Mutating a minibinder against ribonuclease 3

The target was ribonuclease 3 from Candidatus Midichloriaceae: MKLEDYKFKNSDLLEIALTHPSAVKKDKLDSYERMEFLGDSILNAVIADIIYNKFTDYSEGQLSIILANLVNSKTIVKVAEKLNLAEKIVLDSGEEQCGGRNNPNNIENALEAIIGAIYLDSDFKTVKTIIMKWWSEFFKDADKLFKRDCKSQLQEIVQKKYKVLPKYKIDLKEGEAHSPVFTISVSIKNKYKFKAQGKSKKEAEQNAAKEMLNFINCNLNE

The starting design was an 87-residue minibinder: GVSAALAERVRRRAEAEFGAIAVITAEQSPQSDNEADVTIRLKSGGKSTVVVIIPEEDLALPRAERDRVNLERAMEQVRGVVRALQQ

Folding the sequences together gives this model.
Amino acid sequence: MKLEDYKFKNSDLLEIALTHPSAVKKDKLDSYERMEFLGDSILNAVIADIIYNKFTDYSEGQLSIILANLVNSKTIVKVAEKLNLAEKIVLDSGEEQCGGRNNPNNIENALEAIIGAIYLDSDFKTVKTIIMKWWSEFFKDADKLFKRDCKSQLQEIVQKKYKVLPKYKIDLKEGEAHSPVFTISVSIKNKYKFKAQGKSKKEAEQNAAKEMLNFINCNLNE
Amino acid sequence: GVSAALAERVRRRAEAEFGAIAVITAEQSPQSDNEADVTIRLKSGGKSTVVVIIPEEDLALPRAERDRVNLERAMEQVRGVVRALQQ
């Protein structure tokens, strides 16, 4: 992914979006601040639109948590870093000497300004396509925030597909009393069996369920 | 036992197929004479242990046929585990 994923019709918008307030001598409106204001709102709206349509079974409260995770400063800075945005920001010499090129706040603000500029140069649908591309890895991670219990997920898919329940068995408990290791197997009658370890019975069961669930989802979910 | 021989065959075949990206170990299951524990550990990270089972009806087959059929079934499961770990 790169900044050139979107080609500006009006290059002045990109120039303004990359211009830190320190680099403006006459008119502060020639810096990225107003576009940052707009871009913050556009980013939130676009991400909300995407997750609403992606996570159709999630509650409003769950969607709010996912939204906050996807638009927090850490995530925005990570996206900006993958775009190599820091080297493209226009700073004055004083801001440069103070480390402004690598200041996360400046980097975050510039990305939000770029999003605002893309919206001004195009439309909601276009900026949504760009954000879907730039945030793609973070959408994969957002689903993990509300991981259901792997045992419960496994039970649902196994019961639906095979009309049986998974069975768990403690195969071994070993190690020292302060650091025990449980080995647990999970099986589907006469079909599949997986083993995993954990520091408790519950952890080992979840790990075994996770291994079988991953296998089923990658190979047998048709 | 039967499962110990299968475990070693699976280990050798899986090492030949995936040795560049994974460490494969396999042994007869302590809990059963017809099961083998196959552990796949990706060099990139991640570990899974699948239990390959020799069905009781296959124990009555001639040795060569039993070994061939169960090796192929085991290798299908090993390949599936590698795919899952790479996700």

The site was a target strand carrying Lys193, Phe194 and Lys195, plus a neighboring helix that included Glu211 through Asn219. The binder paired its third strand with that strand and laid its second helix against the target helix. Below, residues numbered up to 87 are the binder's, and higher numbers are the target's. Every structure and binding outcome here was computed, and none was measured. Each mutant was made from the incumbent, the best design so far.

The first mutant combined Q31W and V51A. Gln31, in a loop, touched Asp171 and hydrogen-bonded to Lys195, while Val51, in the third strand, paired backbones with Lys193 and lay against both lysines. This mutant was predicted to bind far less avidly than the incumbent. No reliable pose emerged, so its contacts were unknown. Losing both a polar amide and valine's packing may have loosened the hold on the lysines.

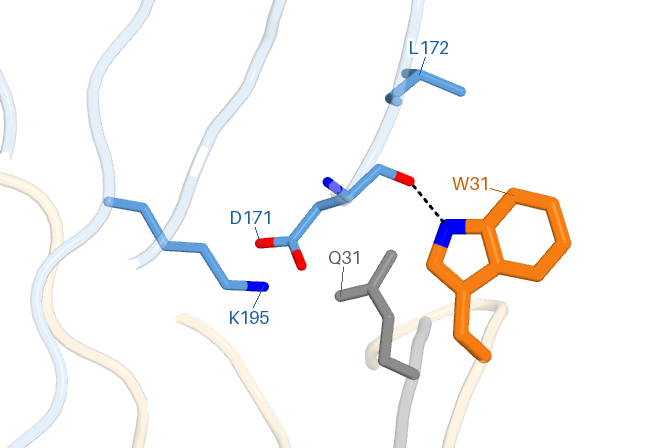
Q31W near Asp171 and Lys195, with the old side chain gray, the new one orange and target residues blue. Here and below, any dashes link polar atoms that lie close in one sampled model; the description keeps to bonds found in a majority of the models.

Next came Q31W with D37Q and A84M. Like Gln31, second-strand Asp37 held Lys195, in its case by a salt bridge, while helical Ala84 sat against Asn214 and Cys218. This variant's computed binding was much weaker than the incumbent's. It could not be placed with confidence, and removing a charge beside Lys195 was one plausible cause.

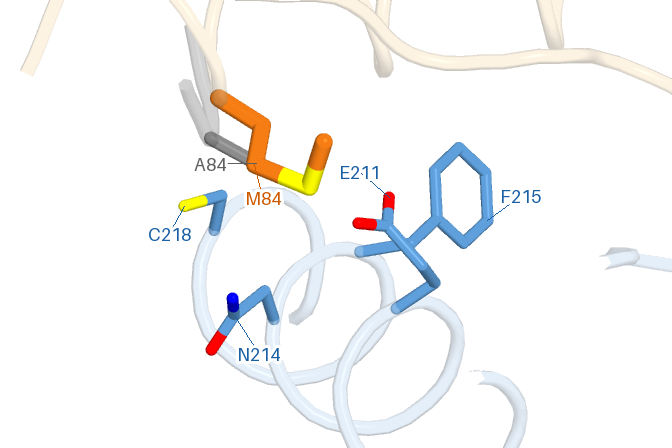
A84M near target Glu211, Asn214, Phe215 and Cys218.

Q31D, R83K and Q87D changed the same loop along with the binder's C-terminal end, where Arg83 hydrogen-bonded to Asn219 and Gln87 touched Cys218. The modelled bond with the target was far weaker than in the incumbent. The pose was uncertain, though the shorter replacements may have failed to reach their partners.

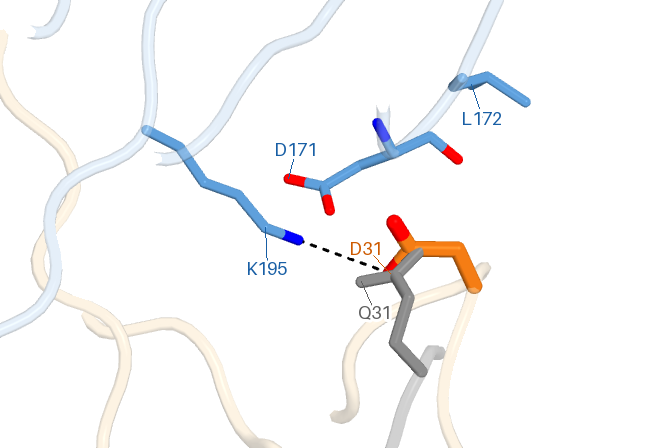
Q31D near target Asp171, Leu172 and Lys195.

E35P and A84I replaced second-strand Glu35, the salt-bridge partner of Lys193, and the alanine facing the target helix. Honestly, the prediction looked like a big step backward. There was no trustworthy pose. Proline lacks both the charge and a backbone NH, so it could have disturbed the strand as well as the bridge.

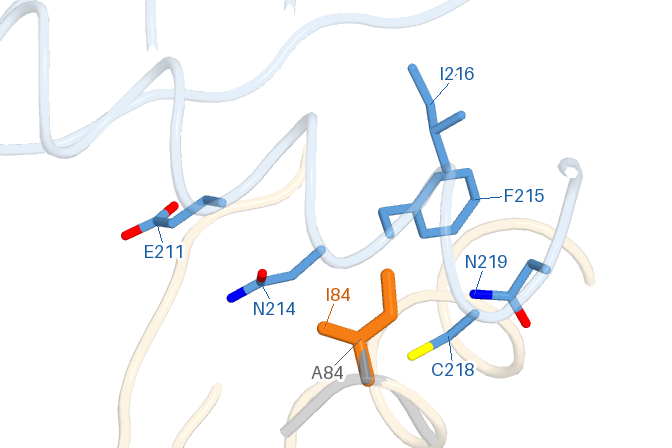
A84I, laid onto the earlier design's pose, near target Asn214, Phe215 and Cys218.

E35Q, K47H and S48T altered that bridge and two third-strand residues: Lys47 grazed Glu211, and Ser48 hydrogen-bonded to it. The predicted binding verdict: greatly worsened. Gln35 hydrogen-bonded to Lys193, His47 stayed marginal, and Thr48 kept its bond while adding contact with Phe194. Ile53 reached Asn190, but Thr49 lost its backbone hydrogen bond to Glu211. The lost polar interactions probably outweighed the added packing.

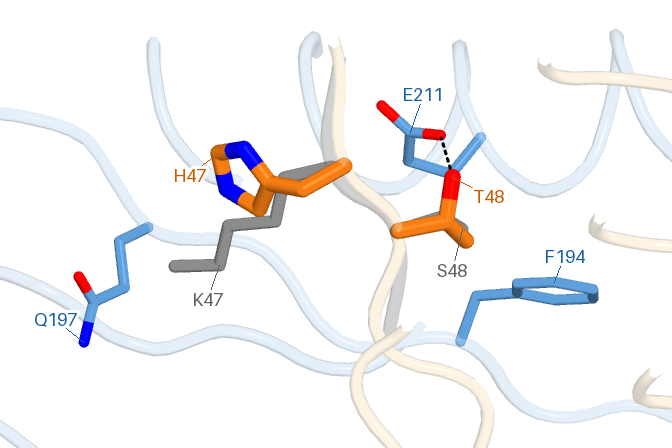
S48T and K47H near target Phe194, Gln197 and Glu211.

D37Q, K47Y and V81Y changed the Lys195 bridge, the peripheral lysine and helical Val81, which nestled against Phe194 and Phe215. The mutant was expected to bind much less avidly than the incumbent. It found no convincing pose. Tyrosine may have fitted poorly against the two rings, although the missing charge was equally suspect.

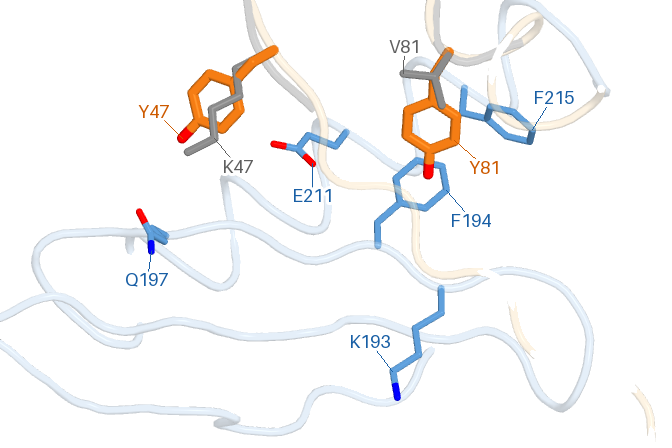
V81Y and K47Y, laid onto the earlier design's pose, near target Phe194, Glu211 and Phe215.

S29R, Q31V and A84V replaced the loop residues that hydrogen-bonded to Lys195 and enlarged Ala84. Binding was computed to be far weaker than the incumbent's. Arg29 put a positive charge near Lys195, Val31 only brushed Asp171, and Val84 kept alanine's partners. Gln77 gained contact with Tyr192, but Thr49 lost its backbone bonds to Lys195 and Glu211, and Val50 left Phe194. Repulsion may have helped pry the strands apart.

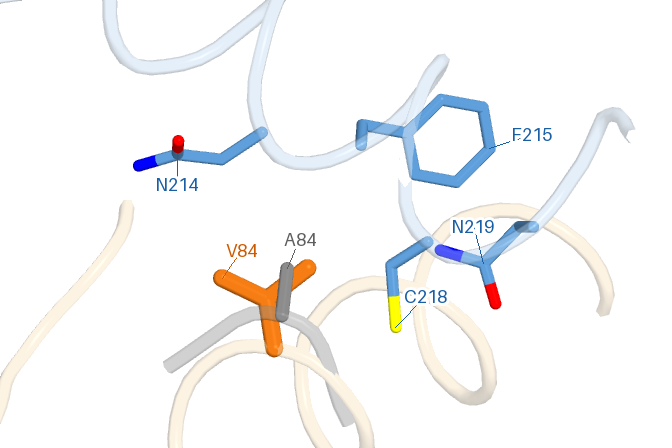
A84V near target Asn214, Phe215, Cys218 and Asn219.

In P30E, K47E and R83L, the first two positions had only skimmed Lys195 and Glu211, respectively, whereas Arg83 bonded to Asn219. The predicted association was much weaker than in the incumbent. No dependable pose was available, but leucine's inability to replace that hydrogen bond and a new acid near Glu211 were both possible causes.

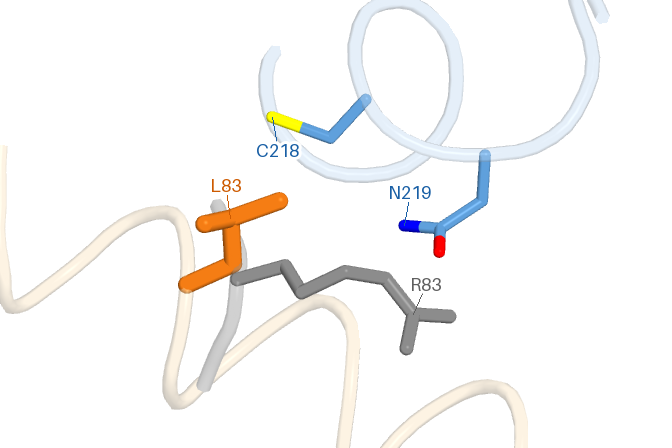
R83L near target Cys218 and Asn219.

D37W and Q87W put tryptophans in place of the Lys195 salt bridge and the terminal contact with Cys218. Frankly, this looked like a large setback in the prediction. The binder had no well-defined placement, suggesting that aromatic bulk did not make up for the lost charge pair.

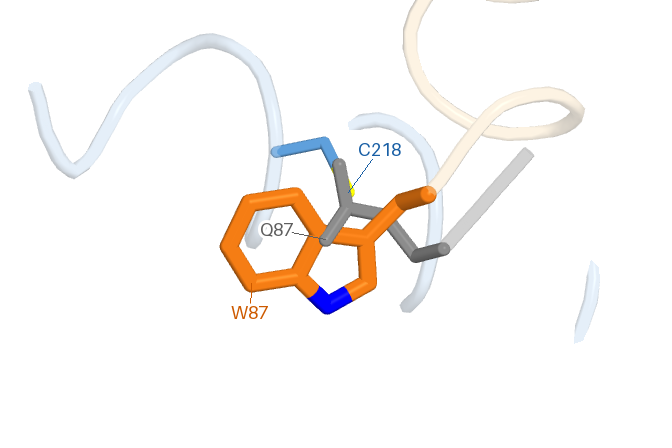
Q87W near target Cys218.

V81I and A84F enlarged the valine against Phe194 and Phe215 and the alanine against Asn214 and Cys218. The computed verdict on binding: sharply worsened. Both positions kept their partners, Ile81 added Asn214, and Ile53 reached Asn190 and Lys191. However, hydrogen bonds from Gln31 to Lys195, Thr49 to Glu211 and Gly80 to Asn219 vanished, and Arg73 approached the like-charged Lys191. Extra bulk probably nudged the binder out of its fit.

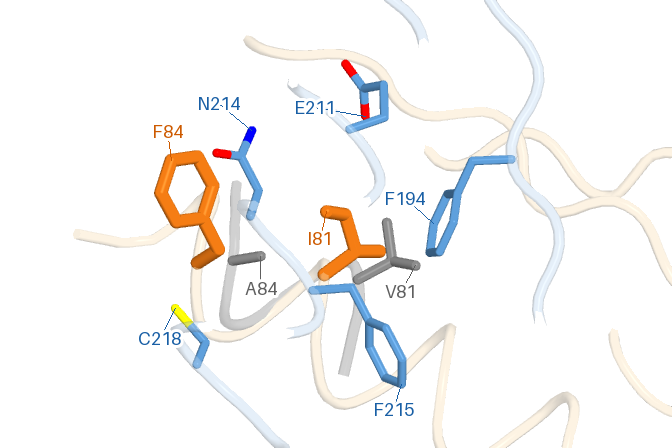
V81I and A84F near target Phe194, Asn214, Phe215 and Cys218.

Q31L and D37E changed the amide and the acid that held Lys195. This mutant was predicted to bind far less avidly than the incumbent, and its pose was unresolved. Since glutamate kept the charge, either the acid's exact reach or the amide at position 31 seemed to matter, and perhaps both did.

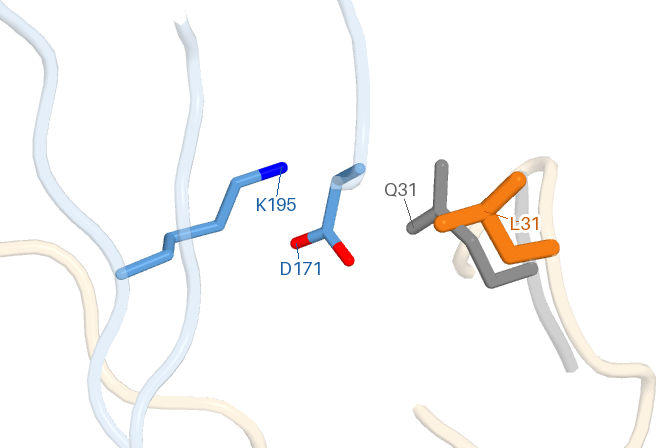
Q31L near target Asp171 and Lys195.

D37R and V81N replaced the acid paired with Lys195 and the valine against the phenylalanines. Modelled binding was much weaker than the incumbent's, with no credible pose. Arginine would likely repel the lysine, and asparagine would be a poor match for a greasy aromatic patch.

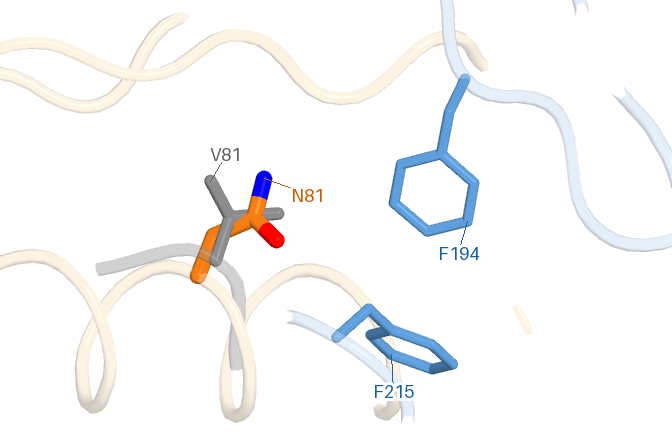
V81N near target Phe194 and Phe215.

V23D and V69A changed valines in the first strand and second helix, neither in steady contact with the target. The predicted bond with the target was stronger, and this mutant became the incumbent. Asp23 and Ala69 made no lasting contact either, so the contacts did not explain the gain. Added negative charge might have suited the lysine-rich site from a distance.

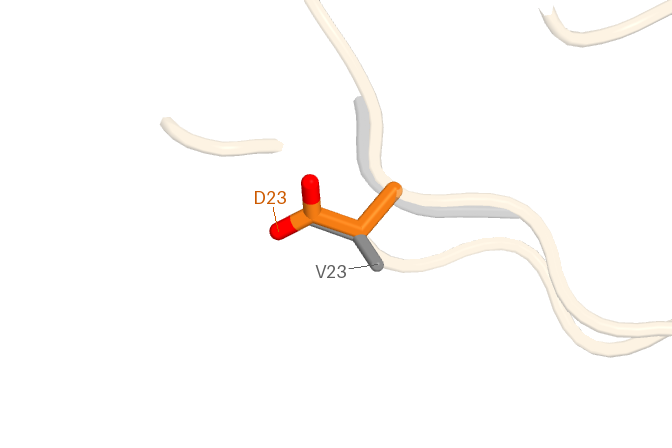
V23D, with no target residue close enough to draw.

On that background came A36L, R63E and N70F, at one second-strand and two second-helix positions without stable target contacts. Honestly, the prediction looked like an improvement, and these mutations were carried forward too. The new residues also stayed off the interface. An effect on the binder's own packing or charge was possible, but no single mutation could take the credit.

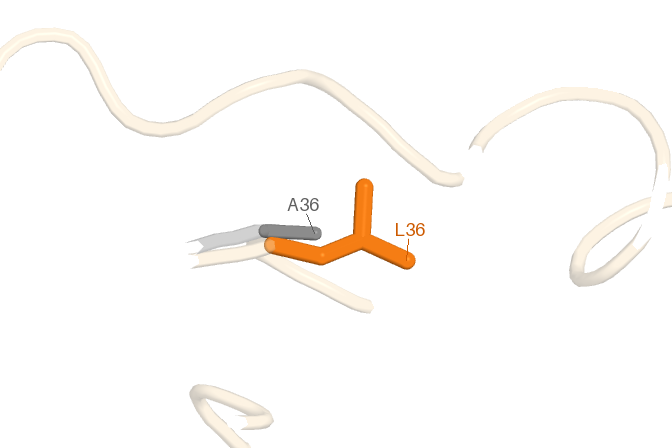
A36L, with no target residue close enough to draw.

S48Q, V50W and A84I enlarged the serine bonded to Glu211, the third-strand valine on Phe194 and the alanine against Asn214 and Cys218. The predicted binding verdict: much worse than the new incumbent. Gln48 only grazed Phe194 and Glu211, Trp50 stayed on Phe194, and Ile84 touched Phe215 and Cys218. Gln77 met Tyr192, but Lys195 lost its backbone pairing with Thr49 and its packing with Thr49 and Asp37. Larger side chains may have wedged the strands apart.

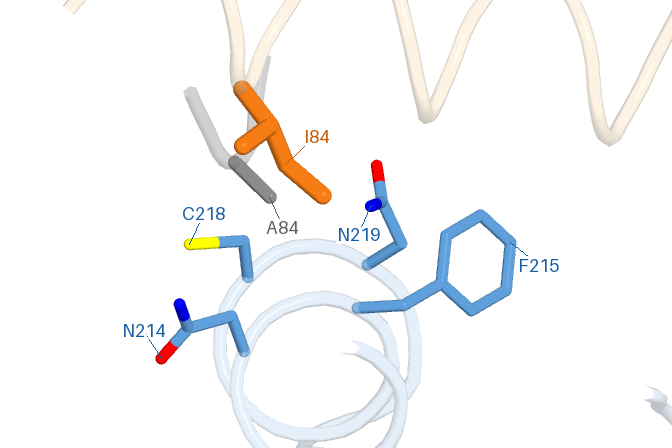
A84I near target Asn214, Phe215, Cys218 and Asn219.

I40V, P55R and D58E changed a second-strand residue and two loop residues, none consistently touching the target. The mutant was expected to bind about as well as the incumbent, which stayed in place. The replacements made no steady contacts either, probably explaining the indifference.

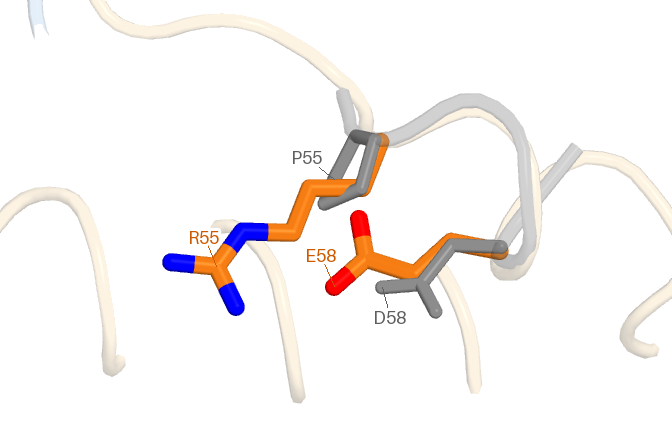
P55R and D58E, with no target residue close enough to draw.

E35G and T49A replaced the salt-bridge partner of Lys193 and the threonine that lay against Lys195 and made backbone bonds to it and to Glu211. Computed binding was far weaker than the incumbent's, and the pose shifted. Gly35 lost contact and Ala49 rested against Glu211, while Asp33 took over the Lys193 bridge and Val50 left Phe194 to pair with Lys195. The hydrogen bonds from Ser48 to Glu211 and Val51 to Lys193 disappeared. The strand appeared to have slipped out of register.

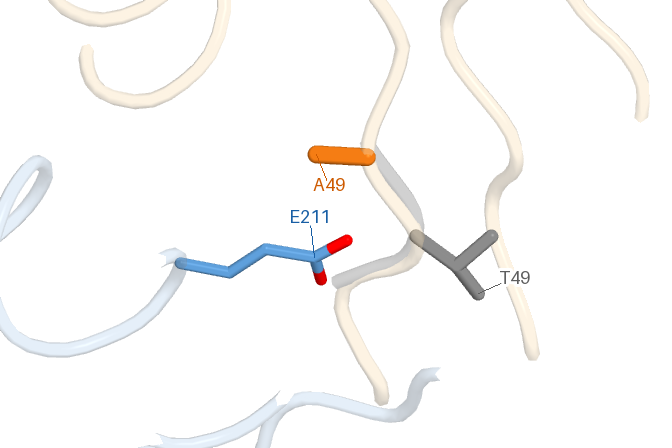
T49A near target Glu211, with the old binder laid onto the new pose.

A7V and D33P altered the first helix and a loop, at positions with no persistent target contact in the incumbent. The modelled bond with the target was about as strong as before, so neither mutation was kept. Val7 and Pro33 likewise stayed clear of the target, presumably leaving the interface undisturbed.

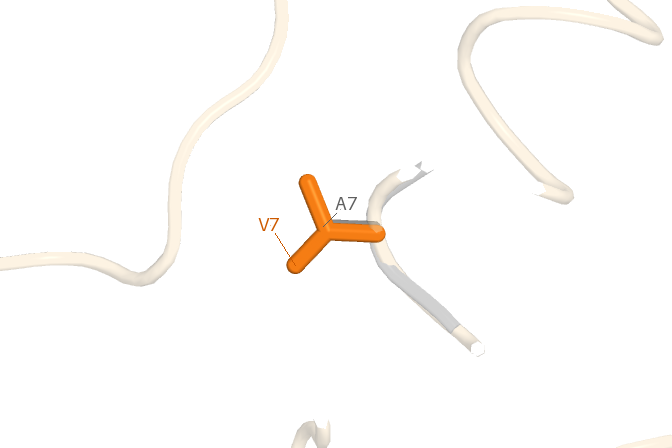
A7V, with no target residue close enough to draw.

The best design overall carried V23D, A36L, R63E, V69A and N70F, and was predicted to bind better than the start, with a confidently modelled interface: GVSAALAERVRRRAEAEFGAIADITAEQSPQSDNELDVTIRLKSGGKSTVVVIIPEEDLALPEAERDRAFLERAMEQVRGVVRALQQ

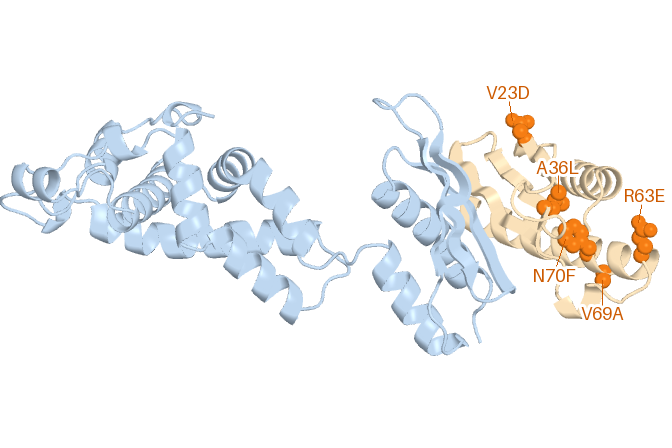
The whole final complex, with the target pale blue, the binder pale orange and side chains that differ from the start as orange spheres.

For this target, the predictions favored a binder strand paired in register, with beta-branched Thr49 and Val51 against Lys195 and Lys193, Val50 on Phe194, Ile53 beside Asn190 and Lys193, and small, polar Ser48 bonded to Glu211. They favored complementary partners for the lysines: Glu35 for Lys193, and Asp37 plus the Gln31 amide for Lys195. On the helix they favored compact residues at Gly80, Val81 and Ala84, with Arg83 reaching Asn219 and Gln87 touching Cys218.

The changes to avoid, by these predictions, were removing those acids, adding positive charge near Lys195 and crowding the snug positions with larger side chains. Mutations always came in groups, so each positional preference remained an inference. Still, every mutant that altered an interface residue fared far worse, and the predicted gains came from keeping that surface intact while changing residues away from it.